# Remodelling a Two-Helix Minibinder on an EcsC Family Protein

## The target and its site

The target is an EcsC family protein from Lactobacillaceae; the sequence shown may be a single domain of it.

Target sequence: MDEESDQFLPEIVSKAIKLPGVKVDRRAFLAKTFHQLEGAELAQLVDQGPQSLFGAKDLIKVANRVVLNDTEKSTVFSFAAGLPSTPLAMAGTATADILQYFAFAVRMAQEVAYVFGRPSIFNEDGALTEAGEREVMLYLGAMLGVAAANSGLMLVSRGLGATVGKKMLQATLTKTFWYPLMKKIAGAIGIQVTKKSASSLVTKTVPIIGGIASGGLTFLTFRPMGKRLVKVFSETLQADDQQIIDAENVVVSVE

The binder is a 63-residue minibinder whose two helices both contact the target.

Starting binder sequence: SEDDDEEIEKLMKQLIAIYERLQAAAKAIASGGGRSSRRAEREFERLKEEAREIIRRLIELLD

Everything here, structures and binding effects alike, is computed; nothing has been measured.

The site on the target is largely greasy. Its helices contribute Leu68, Val76, Phe79, Ala80, Pro87, Met90, Ala91 and Phe219, and its loops add Leu83, Pro84 and Ile212. Charge gathers at one edge, where Arg65, Glu72 and Lys73 lie.

In the starting model, the binder's helix 1 runs from that charged edge, where Asp5 forms a salt bridge with target Arg65, through Met12, Leu15, Ile16 and Tyr19, to Ala26 and Ile29 near target Pro87. Helix 2 supplies Phe44, Lys48, Ile55, Leu58 and Leu62. Each mutant below is compared with the baseline, the best design so far, which at first is the starting design.

## Ala26Trp/Phe44Leu

Ala26Trp/Phe44Leu is likely, relative to the baseline, strongly detrimental to binding the target. In the baseline, Ala26 on helix 1 sits against target Pro87, Met90 and Ala91, while Phe44 on helix 2 covers Pro84, Thr86, Pro87 and Met90. In the mutant, neither new side chain is placed reliably. A plausible reason is bulk: tryptophan is far larger than the alanine it replaces in a contact that is already close. The two mutations come together, so their shares cannot be separated. The baseline stays as it is.

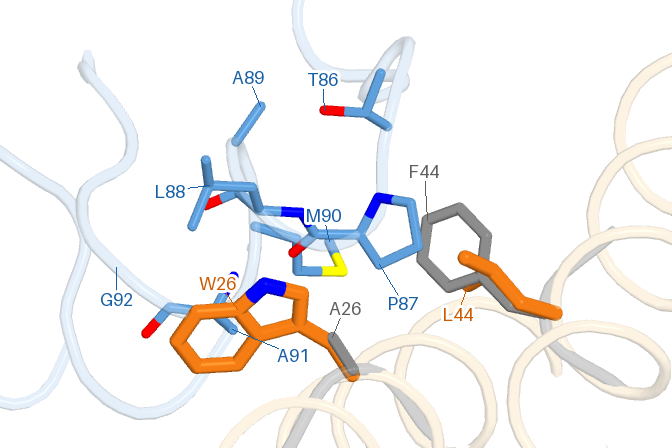
Ala26Trp/Phe44Leu laid onto the earlier design's pose, with the old side chains in gray, the new ones in orange and target residues including Thr86, Pro87, Met90 and Ala91 in blue. Throughout, dashed lines are the polar contacts of just the one model drawn; the text follows the consensus of the predictions, so the two can differ.

## Ile55Gln

Flagging Ile55Gln: predicted to be much looser than the baseline. Ile55, on helix 2, rests against Phe79 and Ala80 of the target, a wholly nonpolar pairing. The glutamine that replaces it has no dependable modelled position. This mutation stands alone, so the predicted loss belongs to it. The likely cause is polarity, since an amide buried against phenylalanine and alanine gives up water without an evident polar partner. The mutation is not kept.

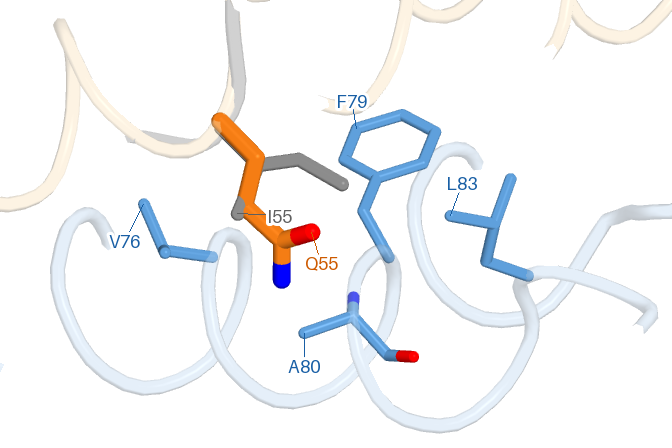
Ile55Gln laid onto the earlier design's pose, beside target Val76, Phe79, Ala80 and Leu83.

## Tyr19Met/Gln23Thr

Relative to the baseline, Tyr19Met/Gln23Thr probably binds much worse. Tyr19 lies midway along helix 1, where its side chain hydrogen-bonds to the backbone of target Phe79 and also covers Phe79, Leu83 and Ile212. Gln23, one turn on, only grazes target Met90. The model gives no trustworthy placement for either replacement. Methionine can still offer a greasy surface but cannot replace the hydroxyl's hydrogen bond, which may account for part of the predicted loss. Thr23 changes at the same time, so the blame stays shared, and the baseline is unchanged.

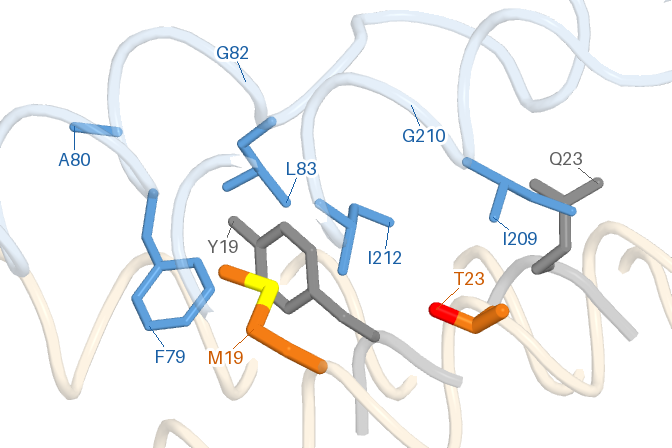
Tyr19Met/Gln23Thr, with target residues including Phe79, Leu83, Gly210 and Ile212.

## Leu58Met/Leu62Met

Leu58Met/Leu62Met is likely, relative to the baseline, strongly detrimental to binding the target. Both leucines are on helix 2: Leu58 meets target Val76, and Leu62 meets Glu72, Lys73 and Val76. Neither methionine settles into a well-defined position. Methionine is also nonpolar, so lost greasiness is a poor explanation; its greater flexibility may matter, but the contacts do not settle the question. The pair is set aside.

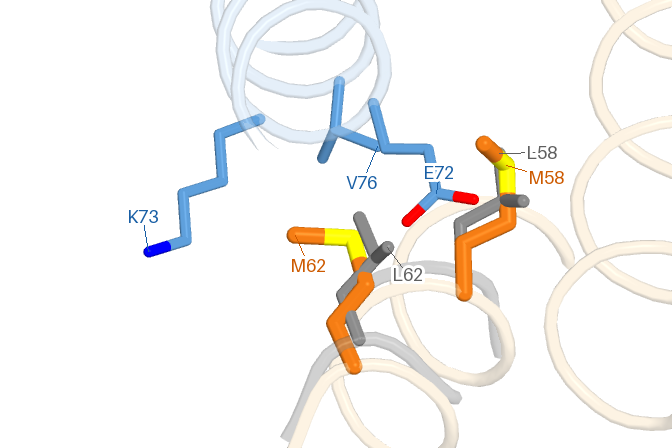
Leu58Met/Leu62Met, facing target Glu72, Lys73 and Val76.

## Lys13Tyr/Gln23Lys

Flagging Lys13Tyr/Gln23Lys: predicted to be tighter than the baseline. Lys13, on helix 1, lies against target Phe219, and Tyr13 keeps that contact. Gln23 merely brushes Met90, whereas Lys23 rests on the target's loop residue Ile212. Glu9 loses its contact with Phe219. At position 13, an aromatic ring is probably a more natural neighbor for phenylalanine than a charged amine is. Which of the two mutations matters more is not resolved. Both are carried forward, and this mutant becomes the baseline.

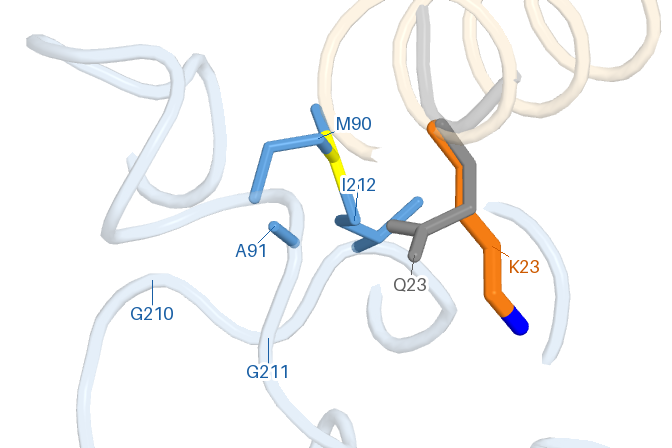
Gln23Lys, near target Met90, Ala91, Gly210, Gly211 and Ile212.

## Tyr19Arg/Phe44Val

Relative to the baseline, Tyr19Arg/Phe44Val probably binds much worse. Tyr19 again starts with its hydrogen bond to the backbone of target Phe79 and its contacts with Phe79, Leu83 and Ile212; Phe44 covers Pro84, Thr86, Pro87 and Met90. Confidence in the position of both new side chains is lacking. Arginine brings a positive charge to a mostly nonpolar patch, and valine is much smaller than phenylalanine, so either change could plausibly hurt. Their effects remain entangled, and neither is retained.

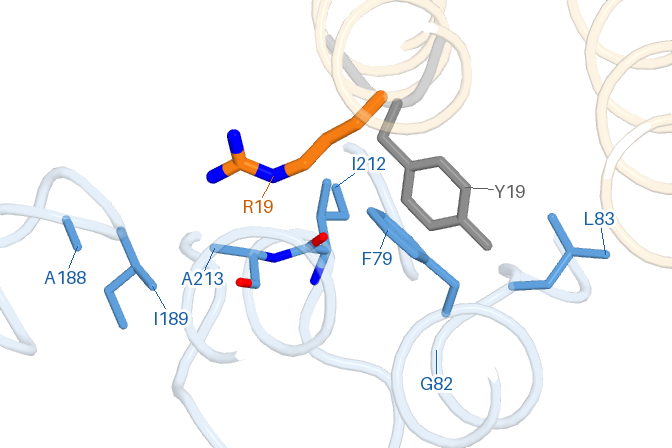
Tyr19Arg laid onto the earlier design's pose, with target residues including Phe79, Leu83, Ile212 and Ala213.

## Met12Phe

Met12Phe is likely, relative to the baseline, beneficial for binding the target. Met12 faces the target from helix 1, touching Glu72, Thr75, Phe79 and Phe219. Phe12 keeps all four contacts and adds Val76, while Glu9 regains its contact with Phe219. With only one mutation made, the predicted gain can be credited to it. The aromatic ring probably suits a pocket that already contains two target phenylalanines. Met12Phe joins the baseline.

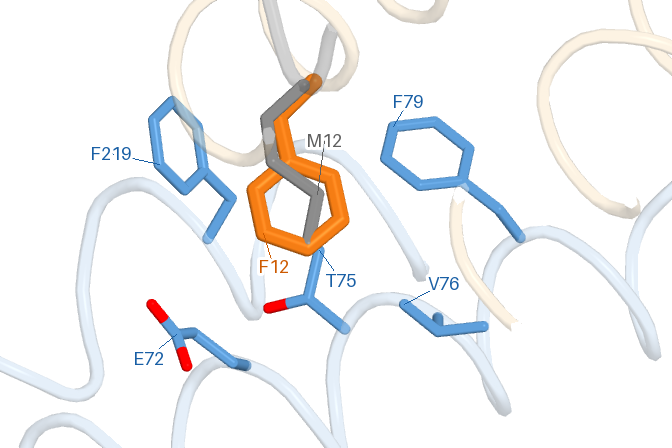
Met12Phe, among target Glu72, Thr75, Val76, Phe79 and Phe219.

## Asp5Asn/Ile16Val

Flagging Asp5Asn/Ile16Val: predicted to be looser than the baseline. Near the start of helix 1, Asp5 pairs with target Arg65, although it also sits close to the like-charged Glu72. Asn5 carries no charge, loses the salt bridge and makes only slight contact with Leu68 and Glu72. Ile16 packs against Gly216 and Phe219, while the shorter Val16 touches them only lightly. Lys48 on helix 2 also loses its packing on Ser85. Loss of the charge pair is a reasonable suspect, but the trimmed side chain at position 16 is another. The baseline is left alone.

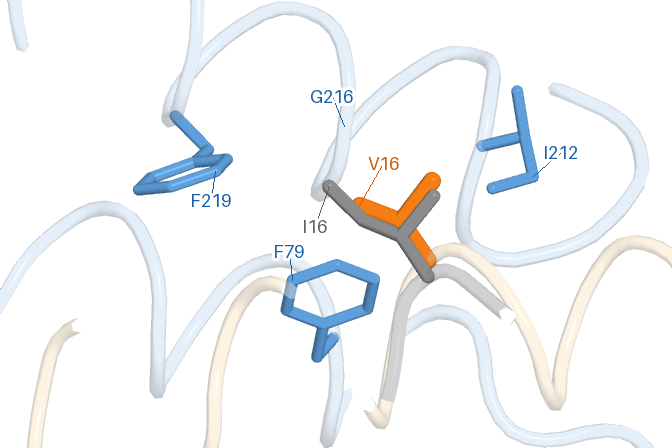
Ile16Val, next to target Phe79, Ile212, Gly216 and Phe219.

## Glu20Gln

Relative to the baseline, Glu20Gln probably binds about the same. Glu20, on helix 1, has no lasting contact with the target, and Gln20 gains no more than a faint touch on Ile212. Lys48 loses its packing on target Ser85. Removing a negative charge here probably matters little because no target partner depends on it. The mutation is not adopted.

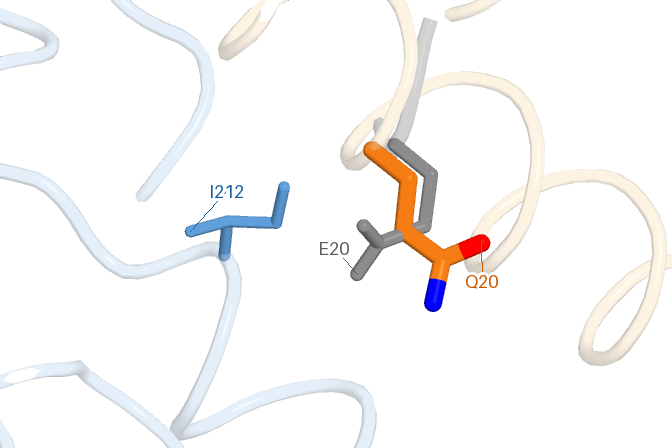
Glu20Gln, with target Ile212.

## Asp5Glu/Ile55Val

Asp5Glu/Ile55Val is likely, relative to the baseline, strongly detrimental to binding the target. Glu5 keeps the negative charge of Asp5, yet the modelled salt bridge with target Arg65 disappears and the unfavorable proximity to Glu72 remains. On helix 2, Ile55 packs on Phe79 and Ala80; Val55 only skims Val76 and Ala80. Lys48 again loses Ser85. Valine's smaller size probably leaves less nonpolar contact, but the change at position 5 prevents a clean assignment. Neither mutation is carried on.

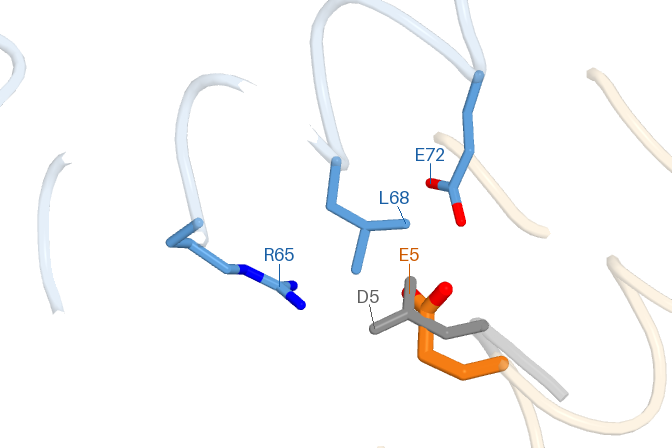
Asp5Glu, near target Arg65, Leu68 and Glu72.

## Phe12Tyr/Arg35Glu

Flagging Phe12Tyr/Arg35Glu: predicted to be looser than the baseline. Tyr12 retains every target contact of Phe12, namely Glu72, Thr75, Val76, Phe79 and Phe219, and even gains hydrogen bonds to the backbone of Glu72 and Val76. Arg35, on helix 2, has no steady target contact before or after it becomes glutamate. The added hydroxyl may cost more in lost water contacts than its new bonds return, though the charge reversal at position 35 cannot be excluded. Phe12 and Arg35 stay.

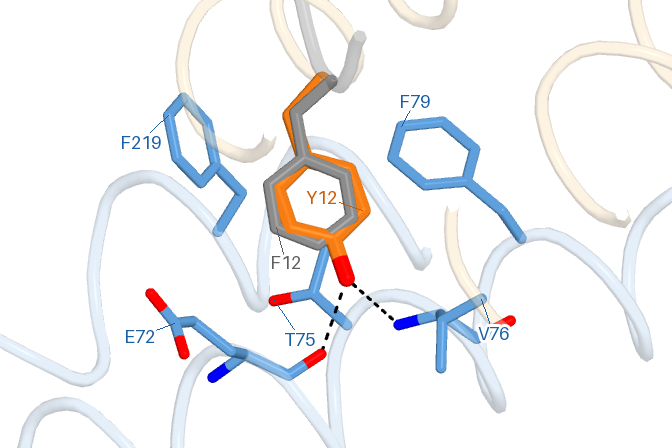
Phe12Tyr, surrounded by target Glu72, Thr75, Val76, Phe79 and Phe219.

## Ala24Ile

Relative to the baseline, Ala24Ile probably binds about the same. Position 24 is on helix 1 but has no steady contact with the target, either as alanine or as isoleucine. The one recorded change is nearby, where Ala26 gains contact with target Ala91. Extra greasy bulk probably brings little where there is no target surface to cover. The baseline keeps Ala24.

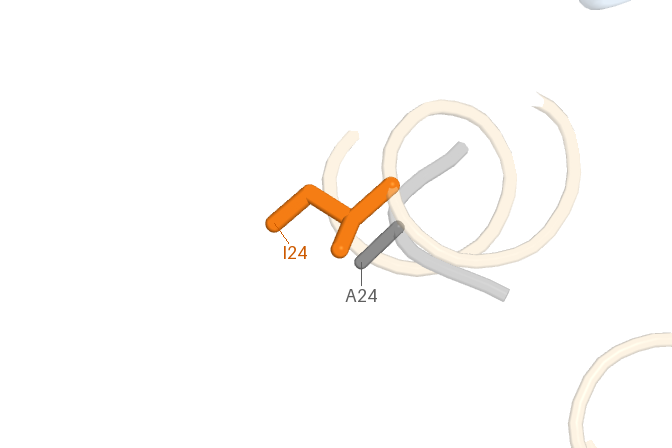
Ala24Ile, where no target residue is close enough to be drawn.

## Arg52Phe

Arg52Phe is likely, relative to the baseline, neutral for binding the target. Arg52, on helix 2, just reaches target Leu83, whereas Phe52 packs on it more fully. An aromatic ring against leucine is sensible chemistry, yet the predicted binding hardly moves, and the contacts do not explain why. Arg52 remains in place.

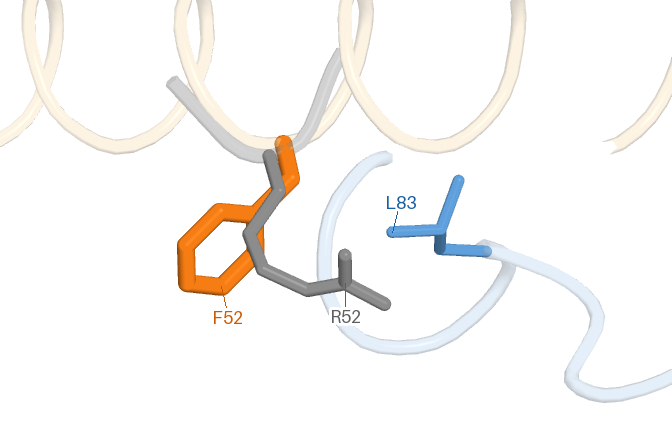
Arg52Phe, beside target Leu83.

## Leu22Met/Leu58Val

Flagging Leu22Met/Leu58Val: predicted to be tighter than the baseline. On helix 1, Leu22 packs on target Met90, while Met22 turns to Leu83 and Pro84. On helix 2, Val58 keeps the contact that Leu58 makes with Val76. Around them, Tyr19 gains Met90 but loses Ile212, Lys48 loses Ser85, and Leu62 loses Val76. The long, flexible methionine may reach the loop better, but the pair is tested only together, so credit is shared. Both mutations enter the baseline.

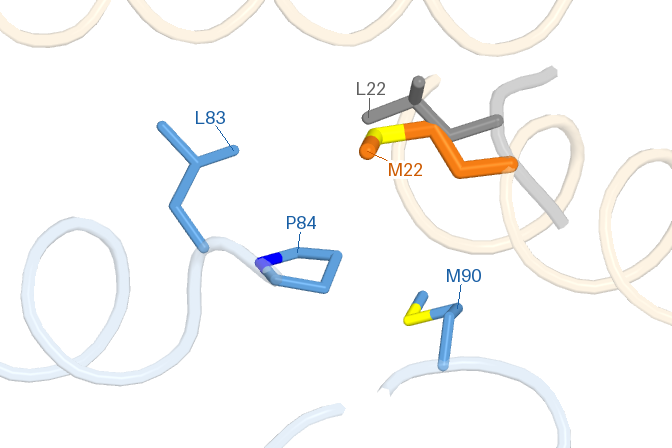
Leu22Met, near target Leu83, Pro84 and Met90.

## Lys48Tyr/Ala51Leu

Relative to the baseline, Lys48Tyr/Ala51Leu probably binds much worse. Lys48, on helix 2, lies over target Leu83 and hydrogen-bonds through its side chain to the backbone of Ser85. Ala51 makes slight contact with Leu83. The positions of Tyr48 and Leu51 are both left uncertain. The two replacements are bulkier overall, and crowding beside the loop is one possible cause, with no way to tell which mutation contributes more. The baseline keeps Lys48 and Ala51.

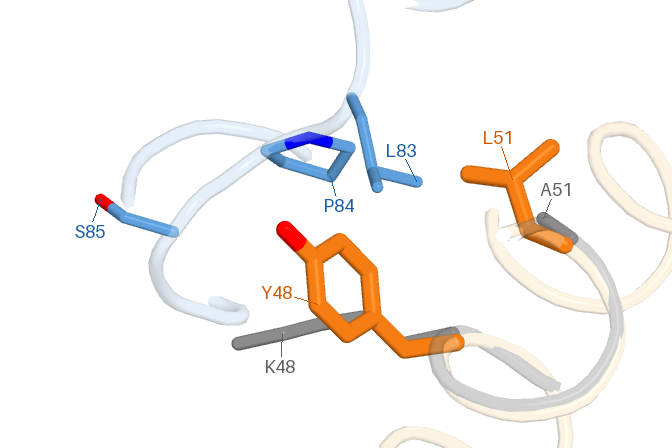
Lys48Tyr/Ala51Leu laid onto the earlier design's pose, with target Leu83, Pro84 and Ser85.

## Glu20Gln, on the newer baseline

Glu20Gln is likely, relative to the baseline, neutral for binding the target. This repeats an earlier mutation in a changed setting: Glu20 now lightly touches target Gly210, Gly211 and Ile212. Gln20 packs on Ile212, but Tyr19 gives up its contact with Met90. The small gain and small loss may offset each other. Glu20 is kept.

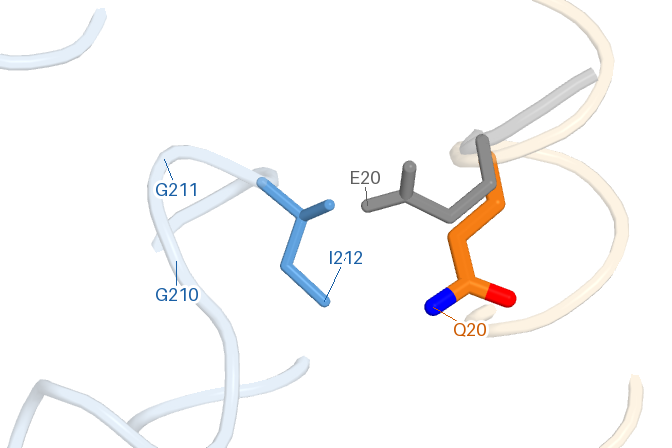
Glu20Gln, near target Gly210, Gly211 and Ile212.

## Ile16Tyr

Flagging Ile16Tyr: predicted to be looser than the baseline. Ile16 packs on target Gly216 and Phe219; Tyr16 holds on to Gly216 but loses Phe219. Tyr19 also loses Met90, although Lys48 regains Ser85. As the only mutation, it accounts for the predicted decline. The larger, more polar side chain probably fits this close nonpolar contact less well. Ile16 is retained.

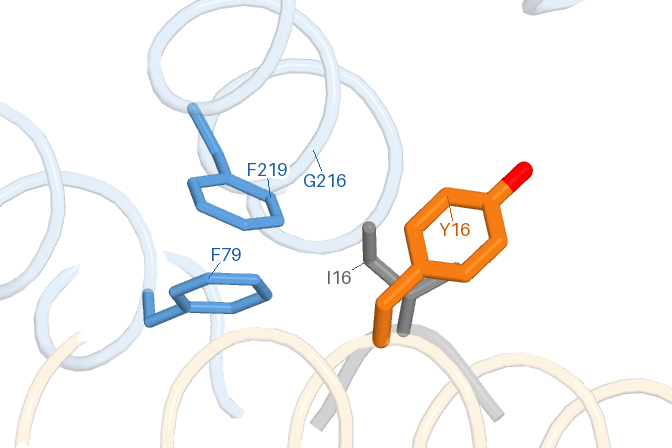
Ile16Tyr, with target Phe79, Gly216 and Phe219.

## The final design

The best design is therefore the baseline that carries Met12Phe, Lys13Tyr, Leu22Met, Gln23Lys and Leu58Val. It is predicted to bind far better than the starting design.

Final binder sequence: SEDDDEEIEKLFYQLIAIYERMKAAAKAIASGGGRSSRRAEREFERLKEEAREIIRRVIELLD

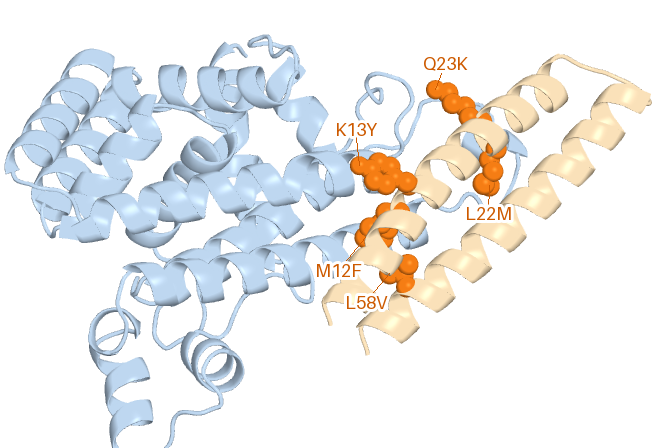
The whole final complex, with the target in pale blue, the binder in pale orange and the side chains that differ from the start shown as orange spheres.

## What this target wants from a binder

The predictions favor a nonpolar stripe along helix 1 with a few well-placed polar contacts. Position 12 carries the clearest lesson: phenylalanine improves on methionine among target Val76, Phe79 and Phe219, while tyrosine does worse when paired with a change at position 35. Position 16 favors isoleucine. Tyrosine alone is predicted to weaken binding, and valine falls short in a mutant that also alters Asp5.

Tyrosine is favored at position 19, where it combines a ring with a hydrogen bond to the target's backbone; methionine and arginine both accompany large predicted losses, each alongside another mutation. Asp5 is best left as it is, since both asparagine and glutamate lose the salt bridge with Arg65, though neither is tested alone.

On helix 2, position 55 needs a nonpolar side chain, and glutamine there is clearly disfavored. Isoleucine also looks preferable to valine, with less certainty. Phe44 and Lys48 appear worth keeping, but their replacements are tried only in pairs. Position 58 accepts valine in a favorable pair, whereas methionine appears in an unfavorable one.

Tyr13, Met22 and Lys23 also belong to favorable pairs, so their separate worth is unknown. Positions 20, 24 and 52 have little predicted influence in the changes tried. The main things to avoid are polar groups buried against the target's greasy surface and bulk forced into contacts that are already close.